Engineer: This site on Brucella ribonuclease H combines an exposed strand edge with nonpolar and charged side chains, so a binder must replace water around very different groups.

The target sequence is MNVVSGRHYLIATDGSCIRNPGRGGWSYVKQLKEGDKLLRQGANARQSSGKVTTNIKMEMTAALKAVKGIVETETPVIIISDNLMLCKGMTEWLPGWKAKGWRRTTGALENSDLWKSLDAACEGKSVHWVWVKGHAGYQLNEMADTLARNAAEGKYPNGPDSVKAMYPHWFEDHIGEL

The starting minibinder, our first parent, is MIRTYKYRDKDGEPLHISIDQSKGKTTAVVNTPNGQFFLQVSKVVDLDELKDAIAKFDRDYVLVEE

The predicted pose of the binder on its target:
């Protein structure tokens, strides 16, 4: 991303689903950066509200939750996902779906409510989608993957010491003063 | 030293915030019945500032005193 010198959000999102379809979880890891300086970081993870969901629904939900909380319109938001359908949907296919009333040429668009919600959440914001290969050593993606799997299984570390023990590499980054 | 506070979200659901402010930073971990989020900022902040930062991190979390 060529805006490394300025203020930006770097966000990894992921979804998990046990037995797909089945119980799921979603997560994001969000960093606010100024160039290379890390100003603030956080993470969110949640088990699916229903007992039956799918992996793609959790992937889309993670991205929606990650973007929905950002109100800045000019701060770049870089979203890293290992879900190719999500990345291609948001970068390549969505204009055609909108022009056709949220339908595919071959019929109904699956998960059209989530696609609409994602479109609305990104409206007026500077959102950029980056696909990464899953399980390929990208640290934020690996943390999001672990968070989403733990959420799907109902596993939440209690308190800062347990979170540090479970996600030690995330806590090794220096958070800048101020 | 870790300090723990009980709150409710805007819907009345219970949640717990555990806060570590050692080493000149603030780490907050919030647990709910079906989820978790955590936040680090680069300085020691008071509780009101932390609650504001949590709400800005995810607009669905407005904390209400128990």
């Amino acid at each position: 991303m060529n805006v490394v010198s300025g203020r930006h959000y770097l966000i990894a999102t992921d979804g998990s689903c046990i037995r797909n379809p089945g119980r799921g979880g979603w997560s994001y890891v969000k960093q606010l950066k100024e160039g290379d300086k890390l100003l603030r970081q956080g993470a969110n993870a949640r088990q699916s509200s229903g007992k039956v969901t799918t992996n793609i629904k959790m992937e889309m939900t993670a991205a929606l939750k990650a973007v929905k909380g950002i109100v800045e319109t000019e701060t770049p938001v870089i979203i890293i996902s290992d879900n190719l359908m999500l990345c291609k949907g948001m970068t390549e296919w969505l204009p055609g779906w909108k022009a056709k009333g949220w339908r595919r040429t071959t019929g109904a668009l699956e998960n059209s409510d989530l696609w609409k919600s994602l479109d609305a959440a990104c409206e007026g914001k500077s959102v950029h989608w980056v696909w990464v290969k899953g399980h390929a050593g990208y640290q934020l993606n690996e943390m999001a993957d672990t968070l989403a799997r733990n959420a799907a299984e109902g596993k939440y570390p209690n308190g800062p010491d347990s979170v540090k023990a479970m996600y030690p590499h995330w806590f090794e980054d220096h958070i800048g003063e101020l | 030293m870790i300090r723990t506070y009980k709150y409710r979200d805007k819907d009345g659901e219970p949640l717990h915030i555990s806060i570590d402010q050692s080493k000149g930073k603030t780490t907050a971990v919030v647990n709910t019945p079906n989820g978790q989020f955590f936040l680090q900022v680069s300085k020691v902040v008071d509780l009101d500032e932390l609650k504001d930062a949590i709400a800005k991190f995810d607009r669905d979390y407005v904390l209400v005193e128990e």

How do they meet?

Analyst: Binder residues 36 to 40 pair backbones with target residues 41 to 45, while neighbouring binder strands cover target Pro160. All structures and binding outcomes here are computed predictions, not measurements.

Engineer: Binder Phe57 rests against target Lys30 and Gly42. True or false: changing Phe57 to Tyr would favor binding.

Analyst: False; predicted binding is about the same, so the parent stays. Tyr57 keeps target Lys30 and reaches Arg40, but contacts elsewhere disappear, possibly offsetting the gain.

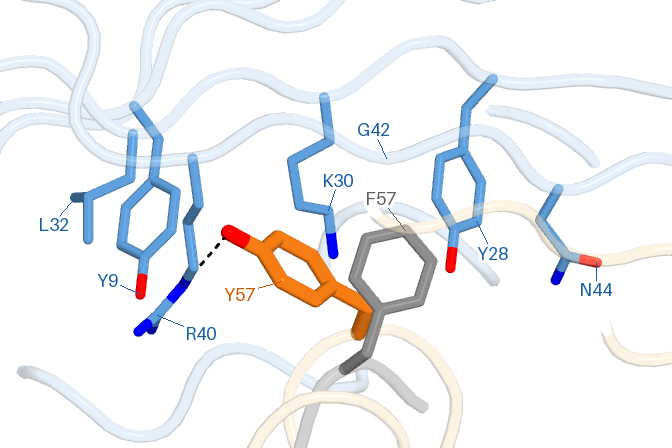
Phe57 to Tyr, with the old side chain gray, the new orange, and target residues including Lys30 and Arg40 blue. In every panel, a dashed line is a polar contact in that particular model; only those that persist from model to model count as bonds in the text.

Engineer: Binder Asn31 hydrogen-bonds to target Pro157, Phe38 sits against target Val163 and Trp170, and binder Leu39 and Ser42 only graze the surface. Are Asn31 to Lys, Phe38 to Ile, Leu39 to Phe and Ser42 to Ile tolerated together?

Analyst: No, predicted affinity falls sharply. No reliable bound structure emerges, and no single edit can be blamed.

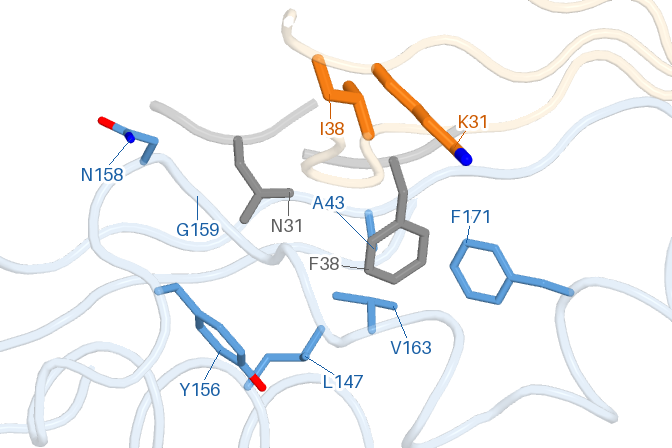
Phe38 to Ile and Asn31 to Lys, with target Ala43, Tyr156 and Val163.

Engineer: Binder Gln40 hydrogen-bonds to target Gln41, Val41 touches target Arg40, and binder Ile17 and Ile54 lack steady contacts. Should Ile17 to Val, Gln40 to Glu, Val41 to Gly and Ile54 to Leu enter affinity maturation?

Analyst: No; they are predicted to undermine binding severely, leaving the binder's placement uncertain. Flexible glycine may loosen the pairing strand.

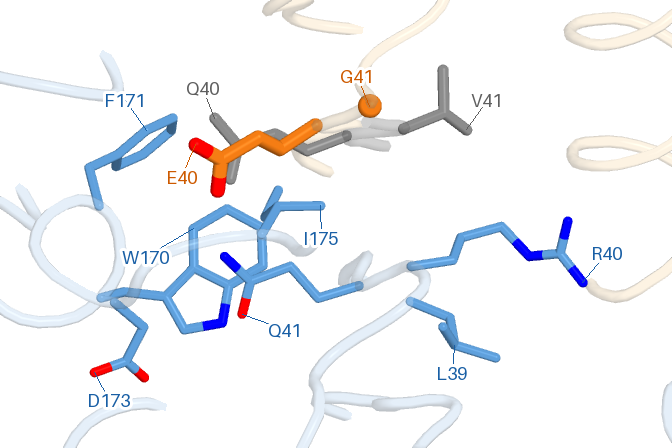
Gln40 to Glu and Val41 to Gly, overlaid on the parent's pose, with target Arg40 and Gln41.

Engineer: Binder Val29 covers target Pro160, Asp60 forms a salt bridge with target Lys65, and binder Ile19 and Leu39 make glancing contact. Is binding lower or higher after Ile19 to Lys, Val29 to Ala, Leu39 to Ala and Asp60 to Ser?

Analyst: Much lower in the prediction, with no dependable complex. Losing both nonpolar bulk and a charge pair could contribute.

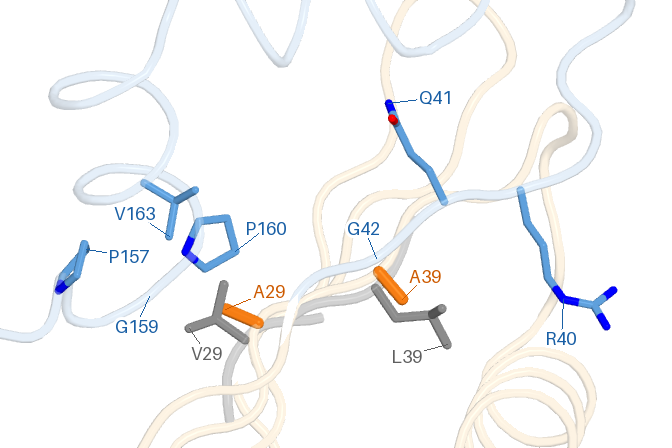
Val29 to Ala and Leu39 to Ala, with target Gln41 and Pro160.

Engineer: Binder Asn34 bonds through its backbone to target Gln47 and Tyr156, and Phe57 lies against target Lys30. Explain what Asn34 to Asp with Phe57 to Leu does.

Analyst: The pair greatly impairs modelled binding. Without a trustworthy structure, contacts cannot say whether the added charge or missing ring matters.

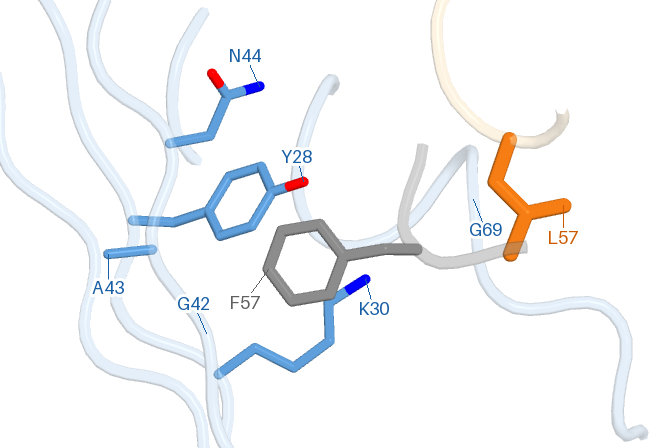
Phe57 to Leu, overlaid on the parent's pose, with target Lys30 and Gly42.

Engineer: Binder Phe37 touches target Asn44, and Phe38 fills the patch around target Val163. True or false: Phe37 to Glu with Phe38 to Gln would favor binding.

Analyst: False; predicted binding is strongly disfavored, with no settled arrangement. Polar side chains probably pay heavily for shedding water here.

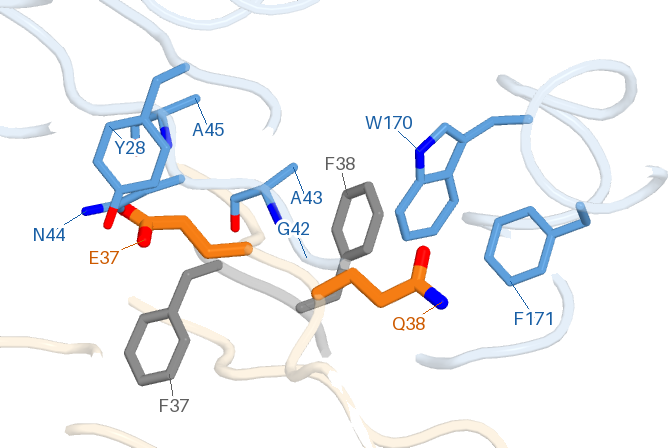
Phe37 to Glu and Phe38 to Gln, overlaid on the parent's pose, with target Asn44 and Trp170.

Engineer: Binder Gln40 contacts target Gln41 and Trp170. Is Gln40 to Leu tolerated?

Analyst: Yes, with predicted affinity essentially unchanged, so the parent stays. Leucine keeps the backbone bond and meets target Phe171 and Ile175, perhaps compensating for the lost side-chain hydrogen bond.

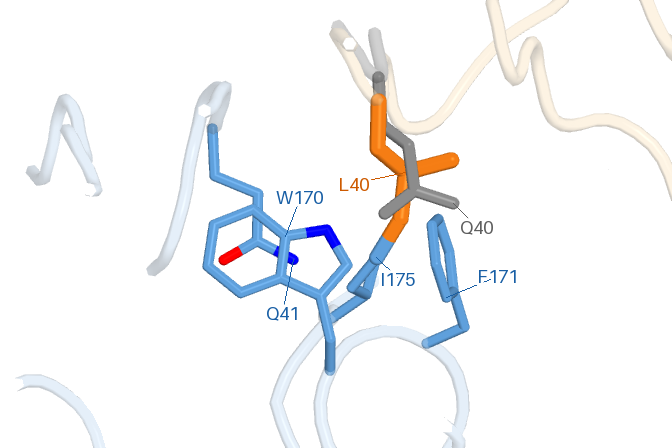
Gln40 to Leu, with target Gln41, Phe171 and Ile175.

Engineer: Binder Phe37 and Asp58 contact target Asn44, while Gln40 meets target Gln41 and Phe57 target Lys30. Should Phe37 to Asn, Gln40 to Leu, Phe57 to Val and Asp58 to Leu go forward?

Analyst: No; computed binding deteriorates badly, and the complex is uncertain. Leu40 is tolerated alone, so suspicion falls on the other edits, which remove both rings.

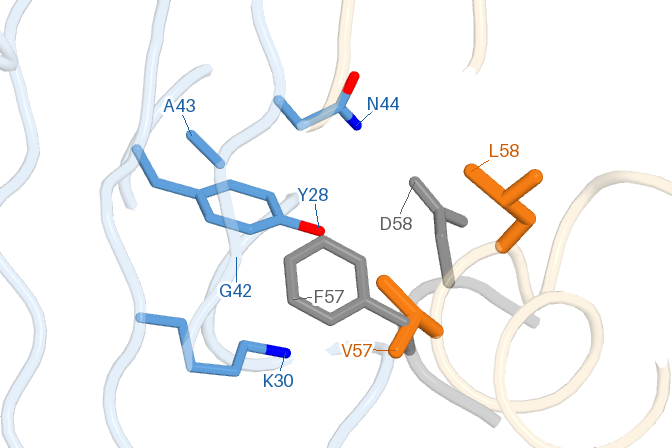
Phe57 to Val and Asp58 to Leu, overlaid on the parent's pose, with target Lys30 and Asn44.

Engineer: Binder Asn34 bonds to target Gln47 and Tyr156, and Val41 touches target Arg40. Is binding lower or higher after Asn34 to His with Val41 to Leu?

Analyst: Predicted binding is higher, and both edits enter the parent. The same contacts persist, so they do not explain the gain.

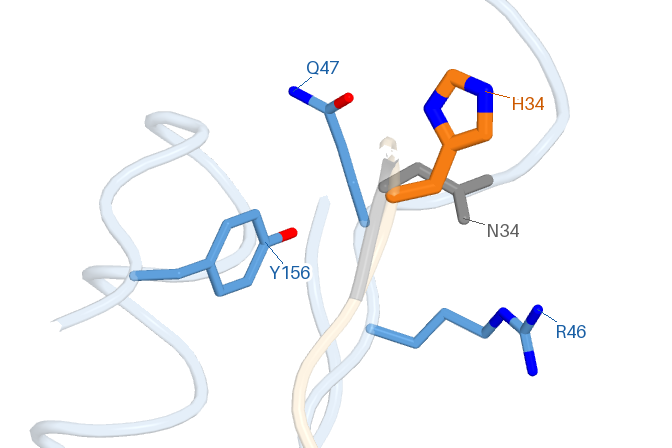
Asn34 to His, with target Arg46, Gln47 and Tyr156.

Engineer: Binder Asp20 touches target Pro160 and pairs with Lys164, while Gly35 skims target Arg46. What do Asp20 to Phe and Gly35 to Asn do?

Analyst: They severely impair predicted binding. Asn35 gains a hydrogen bond to target Asn44, but Phe20 makes little contact and forfeits the salt bridge, a plausible cost.

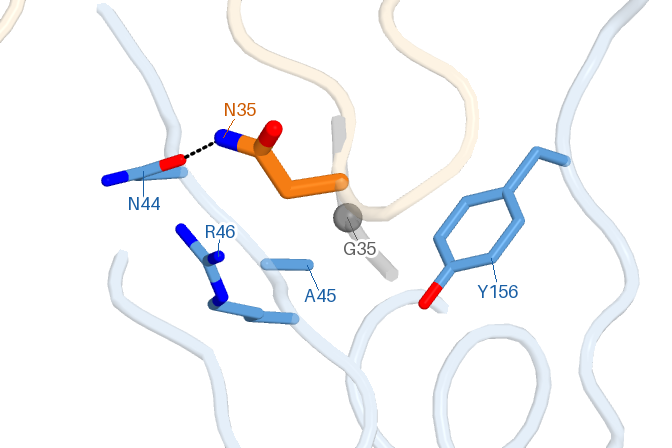
Gly35 to Asn, with target Asn44 and Arg46.

Engineer: Binder Ser42, in a loop, leans on target Ile175. True or false: Ser42 to Pro would favor binding.

Analyst: True, by prediction, and Pro42 joins the parent. It touches the same residue, so the benefit may come from proline stiffening the loop.

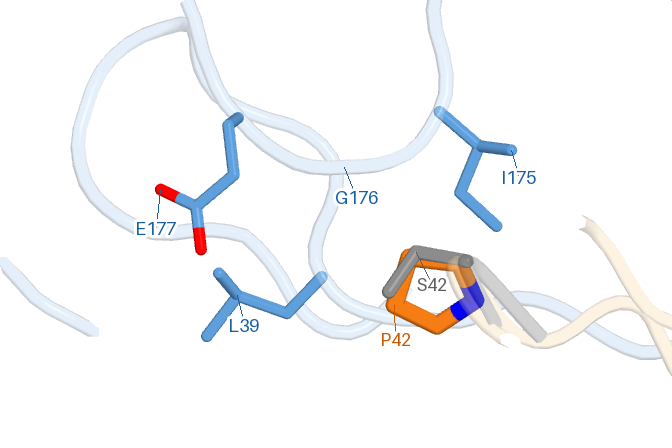
Ser42 to Pro, with target Ile175 and Gly176.

Engineer: Binder Asp20 pairs with target Lys164, Gln36 hydrogen-bonds to target Pro157, Phe38 covers target Val163, and binder Lys56 has no steady partner. Are Asp20 to Glu, Gln36 to Val, Phe38 to Ile and Lys56 to Asn tolerated?

Analyst: Yes, predicted affinity even improves, making this the parent. The salt bridge and backbone pairing survive, although Ile38 covers less of the target. Valine and isoleucine favor strands, which may help, but no edit is isolated.

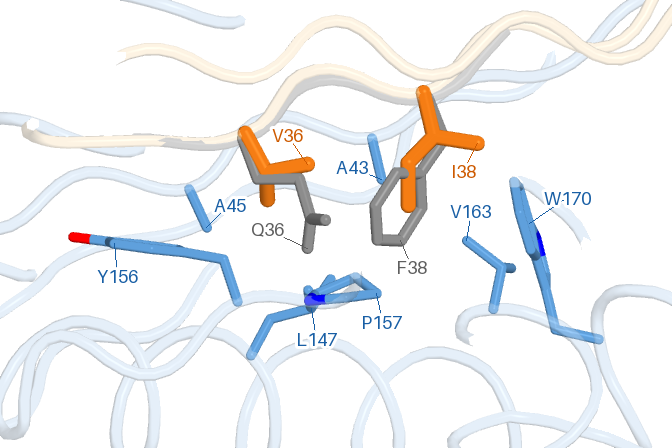
Phe38 to Ile and Gln36 to Val, with target Ala43, Pro157 and Val163.

Engineer: Binder Leu39 brushes target Gln41, to which binder Gln40 hydrogen-bonds. Should Leu39 to Asp with Gln40 to Leu go forward?

Analyst: No; they are expected to weaken binding. Asp39 gains a salt bridge to target Arg40, but binder Asp58 and Asp60 lose polar contacts. Since Leu40 is neutral in an earlier parent, aspartate seems the likelier cause.

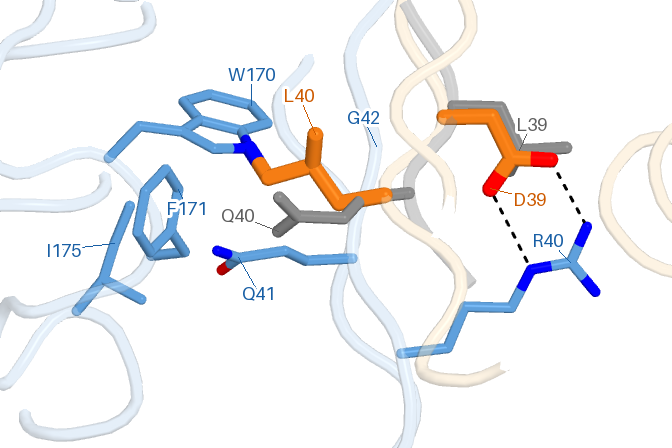
Leu39 to Asp and Gln40 to Leu, with target Arg40, Gln41 and Trp170.

Engineer: Binder His34 bonds to target Gln47 and Tyr156, and Leu39 skims target Gly42. Is binding lower or higher after His34 to Asn with Leu39 to Phe?

Analyst: Higher, as modelled, and the parent takes both. Restored Asn34 keeps the backbone bonds and touches target Arg46, while Phe39 lies against target Arg40. Aromatic rings suit arginine, though either edit could be responsible.

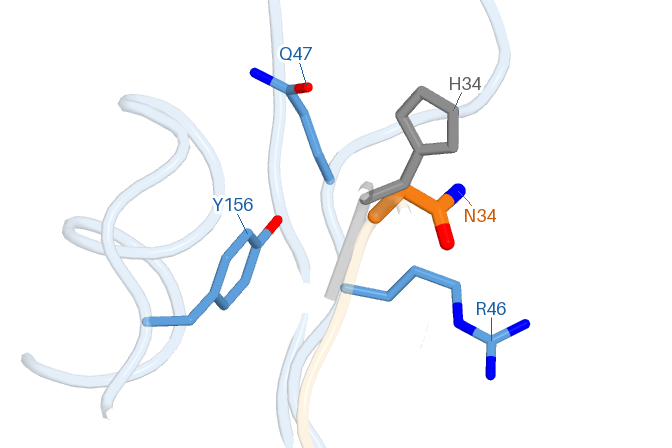
His34 to Asn, with target Arg46, Gln47 and Tyr156.

Engineer: Binder Glu20 pairs with target Lys164, and Gly35 grazes target Arg46. Explain what Glu20 to Gly with Gly35 to Ser does.

Analyst: It greatly impairs predicted binding. Ser35 hydrogen-bonds to target Arg46, but Gly20 loses the salt bridge and may destabilize its strand.

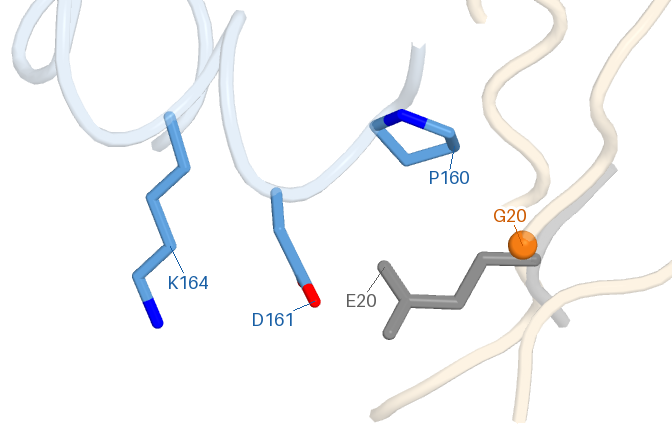
Glu20 to Gly, with target Pro160, Asp161 and Lys164.

Engineer: Binder Val29 covers target Gly159 and Pro160, Val36 meets target Tyr156 and Pro157, and binder Ser18 and Leu41 make faint contact. True or false: Ser18 to His, Val29 to Met, Val36 to Ile and Leu41 to Pro would favor binding.

Analyst: False; computed binding is far weaker. His18 reaches target Pro160, but Met29 scarcely does, and Ile36 loses target Pro157. Larger side chains may fit poorly, and proline may distort the strand.

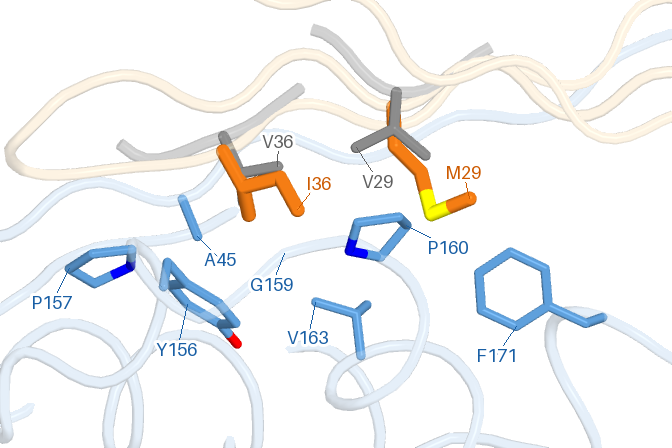
Val36 to Ile and Val29 to Met, with target Tyr156, Pro157 and Pro160.

Engineer: Binder Glu20 touches target Pro160 and pairs with Lys164, yet sits near the target's like-charged Asp161. Is Glu20 to Phe tolerated?

Analyst: No, predicted affinity drops steeply, with no reliable placement. This lone edit suggests that the salt bridge outweighs the nearby repulsion, consistent with the other trials removing that acid.

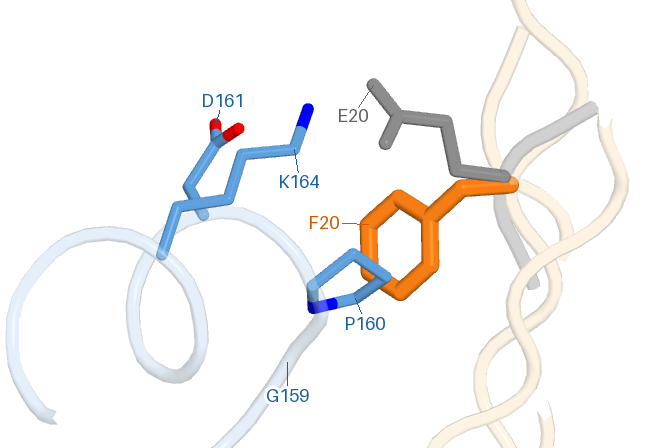
Glu20 to Phe, overlaid on the parent's pose, with target Pro160, Asp161 and Lys164.

Engineer: Which design is best overall?

Analyst: The current parent, predicted to bind far better than the start. It carries Asp20 to Glu, Gln36 to Val, Phe38 to Ile, Leu39 to Phe, Val41 to Leu, Ser42 to Pro and Lys56 to Asn.

Its sequence is MIRTYKYRDKDGEPLHISIEQSKGKTTAVVNTPNGVFIFQLPKVVDLDELKDAIANFDRDYVLVEE

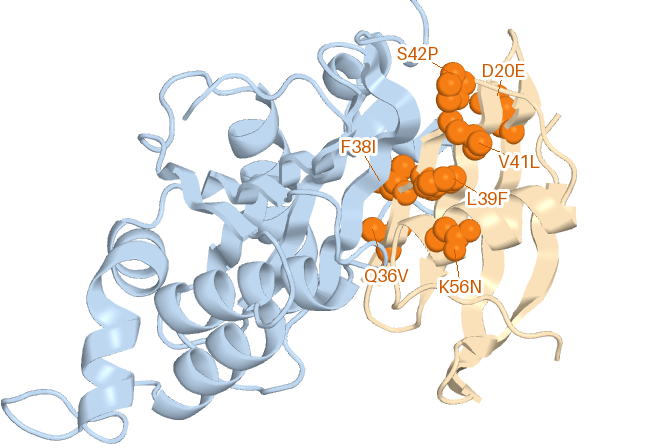
The final complex, with the target pale blue, the binder pale orange, and side chains that differ from the start as orange spheres.

Engineer: What does this target want from a binder?

Analyst: The predictions favor a strand pairing binder positions 36, 38 and 40 with target Ala45, Ala43 and Gln41. They favor nonpolar side chains at binder positions 36 to 39, glutamine or possibly leucine at 40, and proline at 42, the only gain isolated to one edit. Around that strand, they favor an acid at 20 facing target Lys164, valine at 29 over target Pro160, and an aromatic ring at 57 against target Lys30.

They argue most directly against removing the acid at 20. Combined edits also caution against polar residues at 37 to 39, glycine or proline at 41, and replacing binder Gly35, even when a new hydrogen bond appears.